A serine just ahead of the glycine tail was the most distinctive residue of this site on a bacterial MoaD/ThiS family protein, offering hydrogen bonds beside a largely nonpolar patch. The binder was an 86-residue minibinder. All structures, and all judgments of whether binding rose, fell or held, came from computation rather than measurement.

Target sequence: MGKHPTHTIPITVRFITIMQSYSGQREIQMDLPHDPNQAIEIIIDKFHIPWKGNLEKRARIFINKKFSNAFIKSGERLNADDVIAFIPISGGG

Starting binder: SKDAEDMLEYVLLFLKNEFGYSEKELKEMAEKIRSAKDKKAAVKKLKELVLKSDKLDKYKEKVGGNPEDINAVTQFFDSLENAVSQ

Co-folded model of the target and the binder:
């Protein structure tokens, strides 16, 4: 009720390279809210991704060809068939 | 491999949208990496080219000099290098 979104849209979620270990799949379709922060939170919770204080240092999230922080800063909202991708980055190779 | 192609796709997309590389330039970059005998070296050369480009200065302005956003450019290429080395 309170935290459950009433309007969801089909979003493509991609897990690039080693990120696949969290979902078991390279790509999955999820019904997610238009708000990108909520959508990312739902994905993280569903797959038990140790994001805050851990994986966020070794990975980035893309939304529709931008880093997620740039997408969110622009004020854009998610539309049907948008893509959220979890992408590893390497600080020490 | 499919993992290397996925990483390449996102690096090129990043370069298109954040650095403003043209589709023609991106296609040429992709072909150089895909056709390279030593893909690790090809990714390193691409990284050097991008980091020396005037487009990097514009990207730095776009992100307000944020050191995490600037460092992410190098880290993104390092992830691609790792992916093509598997």
């Amino acid at each position: 009720m309170g935290k459950h979104p009433t309007h969801t849209i089909p979003i493509t979620v991609r897990f690039i390279t080693i990120m696949q270990s969290y979902s078991g799949q390279r790509e999955i379709q999820m019904d997610l809210p238009h708000d990108p922060n909520q959508a990312i939170e739902i994905i993280i919770d569903k797959f038990h991704i140790p994001w805050k204080g851990n994986l966020e240092k070794r990975a980035r999230i893309f939304i529709n060809k931008k880093f997620s922080n740039a997408f969110i800063k622009s004020g854009e909202r998610l539309n049907a068939d948008d893509v959220i991708a979890f992408i590893p980055i390497s600080g020490g190779g | 491999s499919k993992d290397a192609e996925d990483m390449l796709e996102y690096v090129l997309l990043f370069l298109k949208n954040e650095f403003g590389y043209s589709e023609k330039e991106l296609k040429e970059m992709a072909e150089k990496i895909r056709s390279a005998k030593d893909k690790k070296a090809a990714v390193k050369k691409l990284k050097e080219l991008v980091l020396k480009s005037d487009k990097l200065d514009k990207y730095k302005e776009k992100v307000g000099g944020n050191p995490e956003d600037i460092n992410a450019v190098t880290q993104f290429f390092d992830s691609l290098e790792n992916a093509v080395s598997q």

That serine was the target's S90. The nearby patch comprised I16, F62, F67, A85, I87, P88 and I89, bordered by the positive R14, R26, R60 and K65. The binder's helix 1 laid M7, Y10 and F14 on the patch and turned D3, D6 and E9 toward the target's R26 and R14. Helix 5 added F76 to the patch and met the target's tail with Q75, S79 and N82. Each variant was built on the working design, the best so far, and compared with it.

## Variant 1: F14M+S79D

Introduced into the binder, F14M+S79D lowered predicted affinity. In helix 1, F14 had rested on the target's F62 and F67, which methionine only grazed. In helix 5, S79 had hydrogen-bonded to the backbone of target P88, I89 and S90, whereas aspartate bonded only to S90. An aspartate side chain cannot donate to a backbone carbonyl as a hydroxyl can, which may have mattered. Neither substitution was kept.

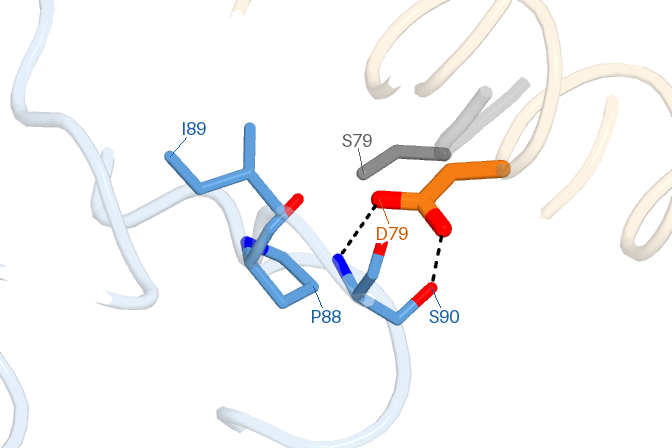
S79D near target P88, I89 and S90, with the old side chain gray, the new one orange and target residues blue. Dashes in these pictures mark polar contacts in a single prediction; the text counts only contacts that most of the models share.

## Variant 2: Q75K

For Q75K, the computed verdict was an improved binder. In helix 5, glutamine had touched the target's I89 and S90, while lysine touched only I89. The binder's F76 also reached I89, but S79 lost its bond to that residue's backbone. These mixed changes did not clearly explain the gain. Q75K entered the working design.

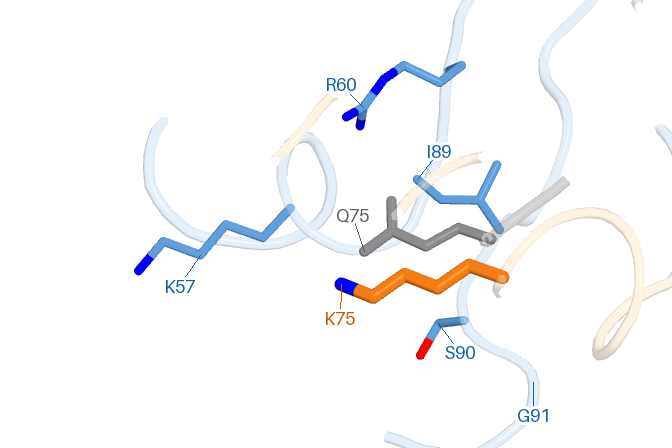
Q75K with target K57, R60, I89, S90 and G91.

## Variant 3: D6E+Y10F

Against the target, D6E+Y10F was predicted to perform far worse than the working design, and no reliable bound arrangement emerged. In helix 1, D6 had formed salt bridges with target R14 and R26. Y10 had hydrogen-bonded to R14 while covering I16, F62, A85 and I87. Glutamate lengthened the acid and phenylalanine removed the hydroxyl, so these conservative substitutions may have upset a precise fit around R14. Both were dropped.

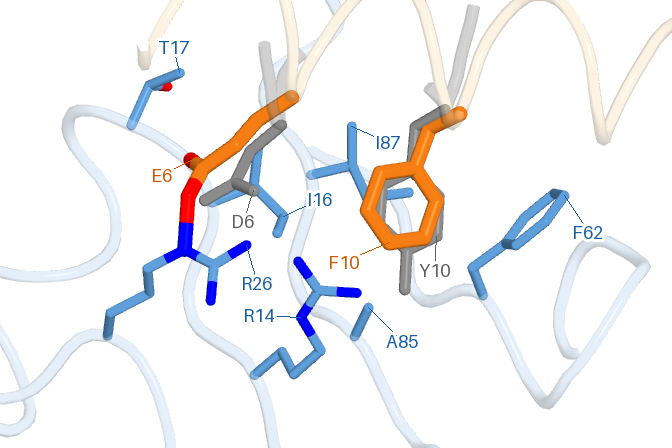
Y10F and D6E with target R14, I16, T17, R26, F62, A85 and I87.

## Variant 4: F14M+D78G

F14M+D78G left the design a stronger binder in the prediction. Methionine preserved the phenylalanine's contact with target F67. In helix 5, D78 had no lasting partner, while glycine came just within reach of target S90 and G92, and the binder's S79 settled against P88. Removing a side chain may have made room for the tail, though neither substitution was tested alone. Both were carried forward, and the success of F14M here cast suspicion on S79D in variant 1.

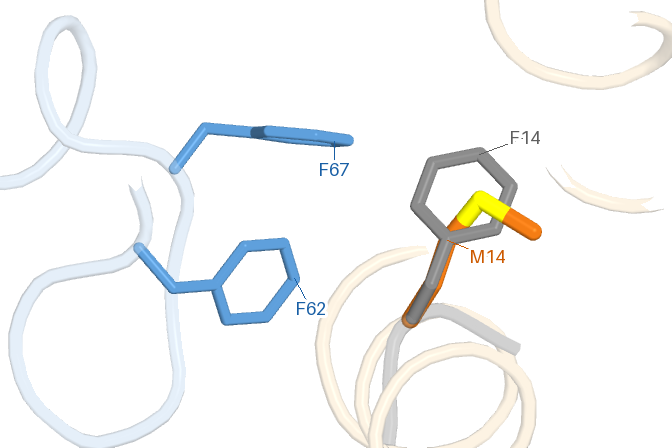
F14M with target F62 and F67.

## Variant 5: D6L+Y10R

The D6L+Y10R variant was expected to bind far more weakly, and it could not be placed on the target with confidence. Leucine removed the charge that had paired with target R14 and R26. Arginine replaced the ring covering the nonpolar patch and brought positive charge toward R14. Either could have been costly, and the binder retained D6 and Y10.

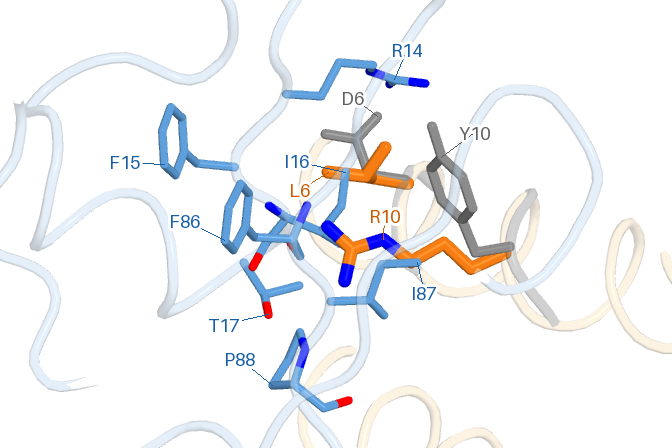
Y10R and D6L, laid onto the earlier design's pose, with target R14, F15, I16, T17, F86, I87 and P88.

## Variant 6: S79I

With S79I, the binder was modelled as holding the target far less tightly. Isoleucine lay against target P88, I89 and S90, but the serine's hydrogen bonds to the P88 and S90 backbone were gone. Covering polar backbone with a bulky group that cannot bond to it probably explained the loss. S79 stayed.

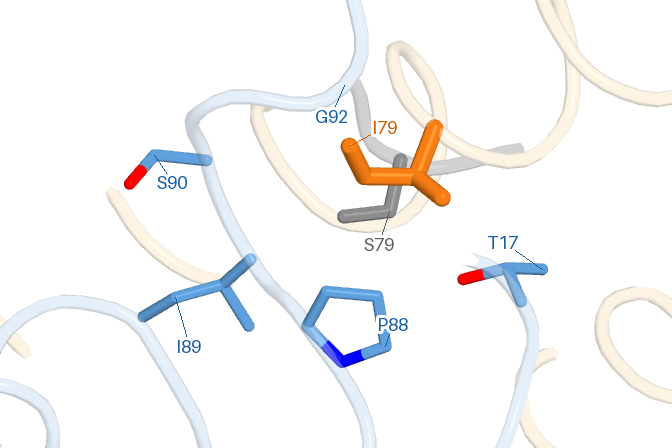
S79I with target T17, P88, I89, S90 and G92.

## Variant 7: K2I+L13V

Introducing K2I+L13V compromised predicted affinity. At the start of helix 1, isoleucine still touched target R26 and removed a positive charge near R14, but the binder's D3 lost its salt bridge to R26. Valine kept the leucine's contacts with target F62 and K65. The lost bridge may have contributed, as may valine's poor fit to helices. The pair was set aside.

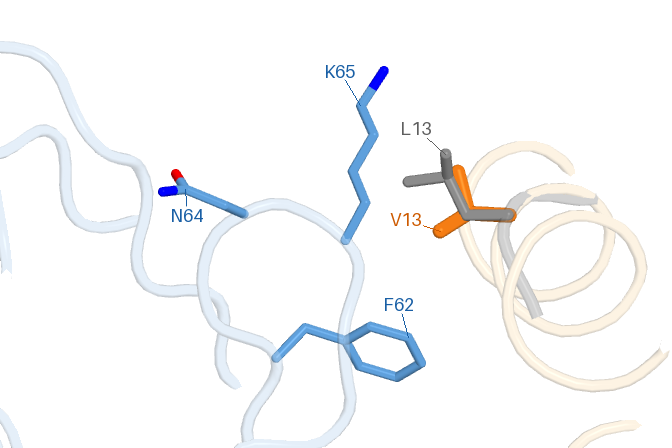
L13V with target F62, N64 and K65.

## Variant 8: Y59Q+F76I

The computed verdict on Y59Q+F76I was an equivalent binder. In helix 4, Y59 had only brushed target F67, and glutamine made no steady contact. F76 had spanned target R60, F62, F67, I87 and I89, while isoleucine reached only I87 and I89. A smaller nonpolar side chain thus seemed tolerable, at least alongside Y59Q. The working design was unchanged.

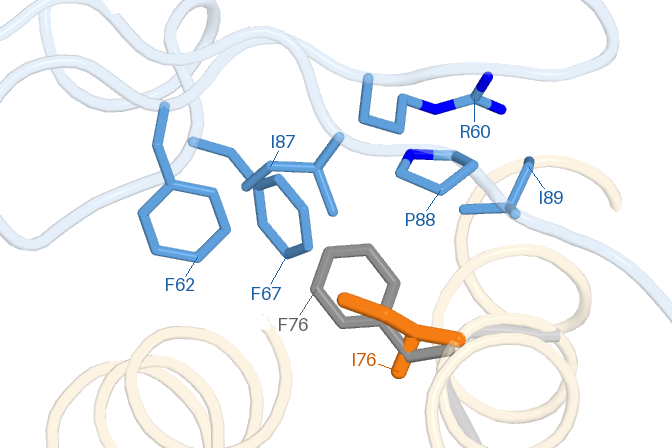
F76I with target R60, F62, F67, I87, P88 and I89.

## Variant 9: L13E+F76L

L13E+F76L was predicted to perform worse than the working design. Glutamate at 13 touched target K65 without forming a salt bridge and gave up F62. Leucine at 76 kept only I89, losing even the I87 contact that isoleucine had held. New contacts from the binder's M7 to target I16 and T17, and an E9 bridge to K65, apparently did not offset the thinner nonpolar coverage. Neither substitution was kept.

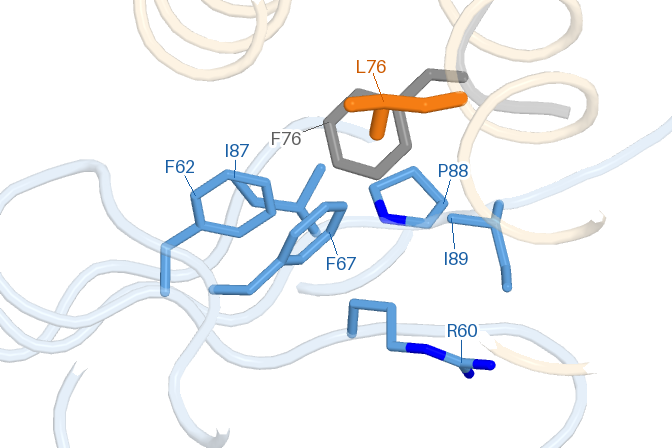
F76L with target R60, F62, F67, I87, P88 and I89.

## Variant 10: A83L

A83L left the design a much weaker binder by computation. Late in helix 5, alanine had just skimmed target T17. Leucine pressed against it, and the binder's S79 lost its close fit against P88. The larger side chain may have pushed the helix away from the tail, so more contact locally need not mean a better interface. A83 remained.

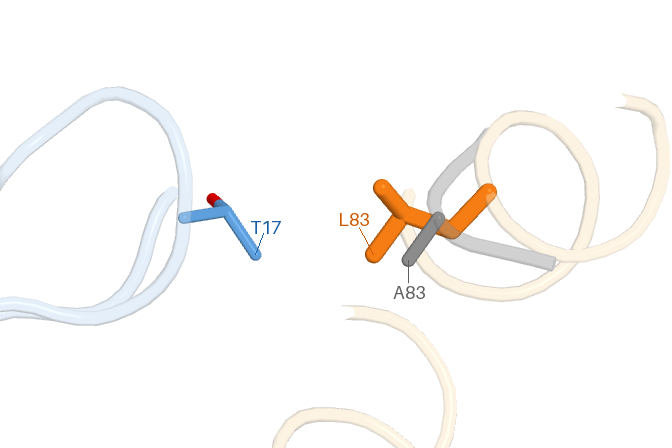
A83L with target T17.

## Variant 11: L13A+K75Q

The L13A+K75Q variant was expected to bind better. Alanine gave up target F62 but still touched K65, which now also formed a salt bridge with the binder's E9. The restored Q75 kept I89 and added contact with S90, including a bond between the backbones. Since lysine had earlier beaten glutamine, the gain may have come from alanine making room around K65, or from the altered surroundings of position 75. Both substitutions were adopted.

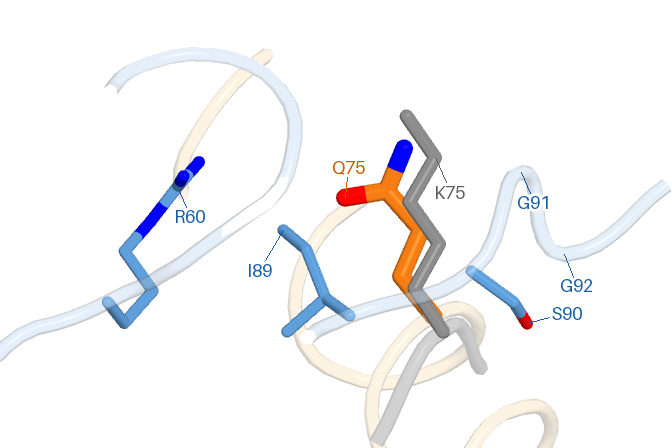
K75Q with target R60, I89, S90, G91 and G92.

## Variant 12: K2R+E18S

With K2R+E18S, the binder was modelled as holding the target more tightly. Arginine, like lysine, lay against target R26 despite their shared charge. At the far end of helix 1, serine only grazed target F67, which glutamate had rested against. Removing an acid from beside that ring may have helped, but the contacts offered no clear explanation. Both joined the working design.

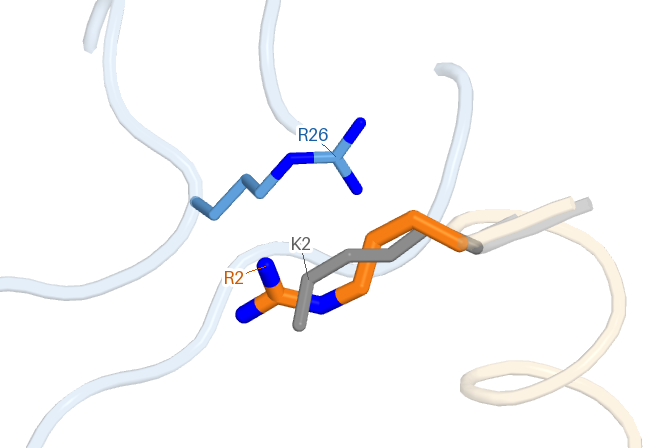
K2R with target R26.

## Variant 13: R2E+A13L

Introduced together, R2E+A13L sharply reduced predicted affinity. Glutamate gained a salt bridge and a backbone hydrogen bond with target R26. Leucine still touched K65, but the binder's E9 lost its bridge to that lysine and N17 lost contact with target K66. This fitted the idea that a small residue at 13 left room around K65, although R2E could not be cleared of blame. The pair was rejected.

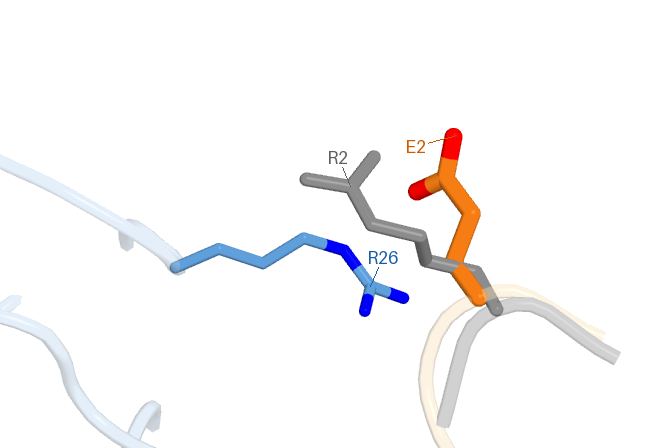
R2E with target R26.

## Variant 14: D3Q+A72G

For D3Q+A72G, the computed verdict was a severely impaired binder. Glutamine kept D3's contact with target T17 but lost the hydrogen bond to Q20 and the salt bridge to R26. The binder's D6 also lost its bridge to R14. Glycine at 72 gave up a faint contact with target I89 and may have loosened helix 5. The broken polar network seemed the likelier cause, and neither substitution was retained.

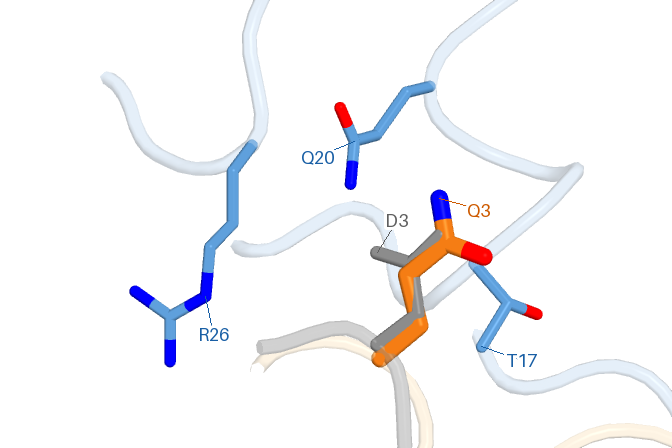
D3Q with target T17, Q20 and R26.

## Variant 15: D69Y+S79V

D69Y+S79V fell below the working design in predicted binding. Early in helix 5, tyrosine traded D69's salt bridge with target R60 for a hydrogen bond to target N69. Valine, like isoleucine before it, touched P88, I89 and S90 without bonding to their backbone, and the binder's Q75 and N82 also lost their bonds to S90. This again suggested a need for serine at 79, though the lost bridge may have contributed. Both were discarded.

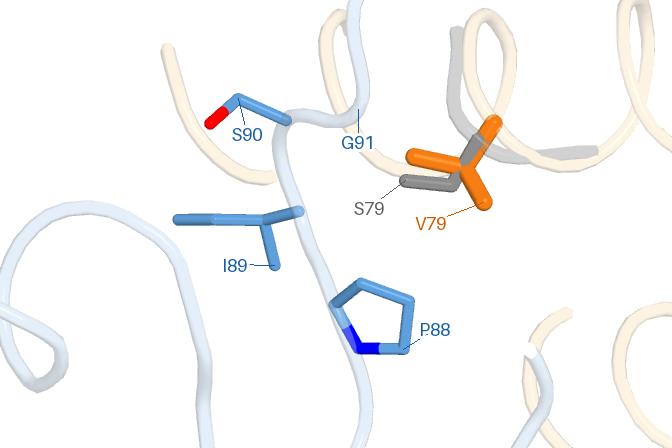
S79V with target P88, I89, S90 and G91.

## Variant 16: F76H

F76H left the design a far weaker binder in the model. Histidine still reached target R60, F62, F67 and I89, but lost I87. Since isoleucine had been tolerated with fewer partners, a polar ring in nonpolar surroundings was a likelier problem than reduced coverage. Loss of I87, shared with the leucine variant, may also have counted. F76 stayed.

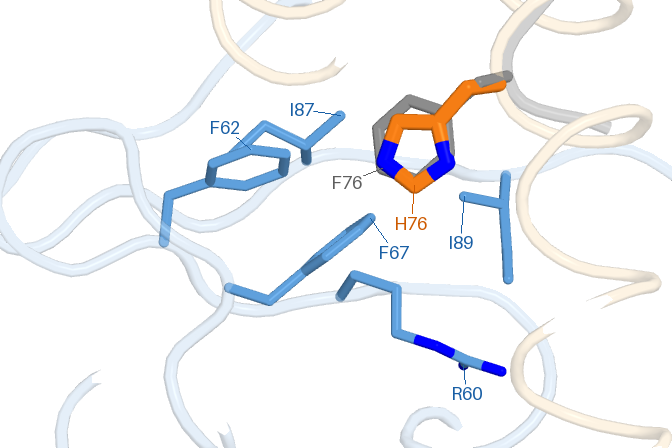
F76H with target R60, F62, F67, I87 and I89.

## Variant 17: E9V

The E9V variant was expected to bind less well. In helix 1, glutamate had bridged target R14 and K65, whereas valine merely brushed K65. The binder's D6 and Y10 also lost their bonds to R14, suggesting that E9 helped hold that arginine in place for its neighbors. E9 was retained.

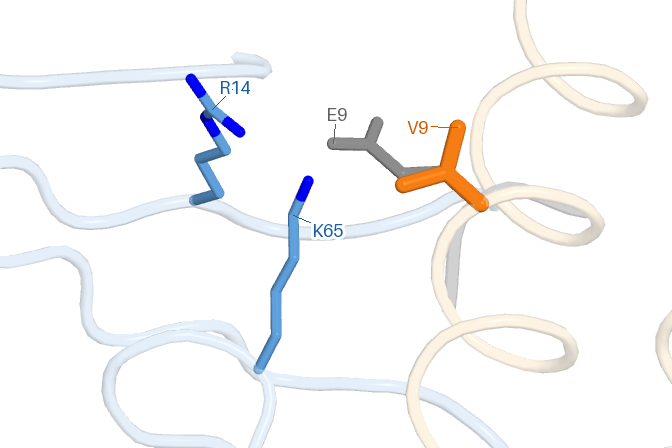
E9V with target R14 and K65.

## What the target wanted

The best design overall came from variant 12 and differed from the start by K2R+L13A+F14M+E18S+D78G. It was predicted to bind far better than the starting binder, with a confidently modelled interface.

Final binder: SRDAEDMLEYVLAMLKNSFGYSEKELKEMAEKIRSAKDKKAAVKKLKELVLKSDKLDKYKEKVGGNPEDINAVTQFFGSLENAVSQ

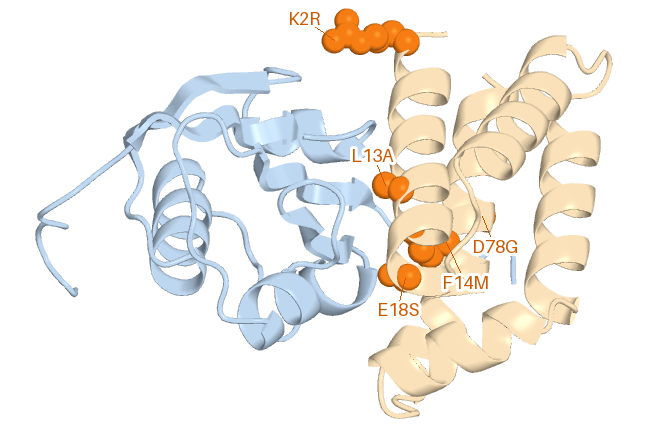
The final complex, with the target pale blue, the binder pale orange and side chains that differ from the start as orange spheres.

Along helix 1, the predictions favored acids at 3, 6 and 9, facing the target's R26, R14 and K65, and a tyrosine at 10 that both covered the nonpolar patch and bonded to R14. They also favored nonpolar residues on that patch: M7 against target I87 and P88, methionine at 14 against F67, and phenylalanine or possibly isoleucine at 76 reaching I87 and I89. At the tail, they favored a small hydroxyl at 79 for the target's backbone, with Q75 and N82 also bonding to S90. Small residues at 13, 18 and 78 and arginine at 2 accompanied gains, though each arrived with a partner.

The predictions argued against stripping the acids from helix 1, making position 76 polar, or placing bulky nonpolar side chains at 79 or 83. A new contact was of little use when it came at the expense of the bonds already holding the target's R14, K65 and S90.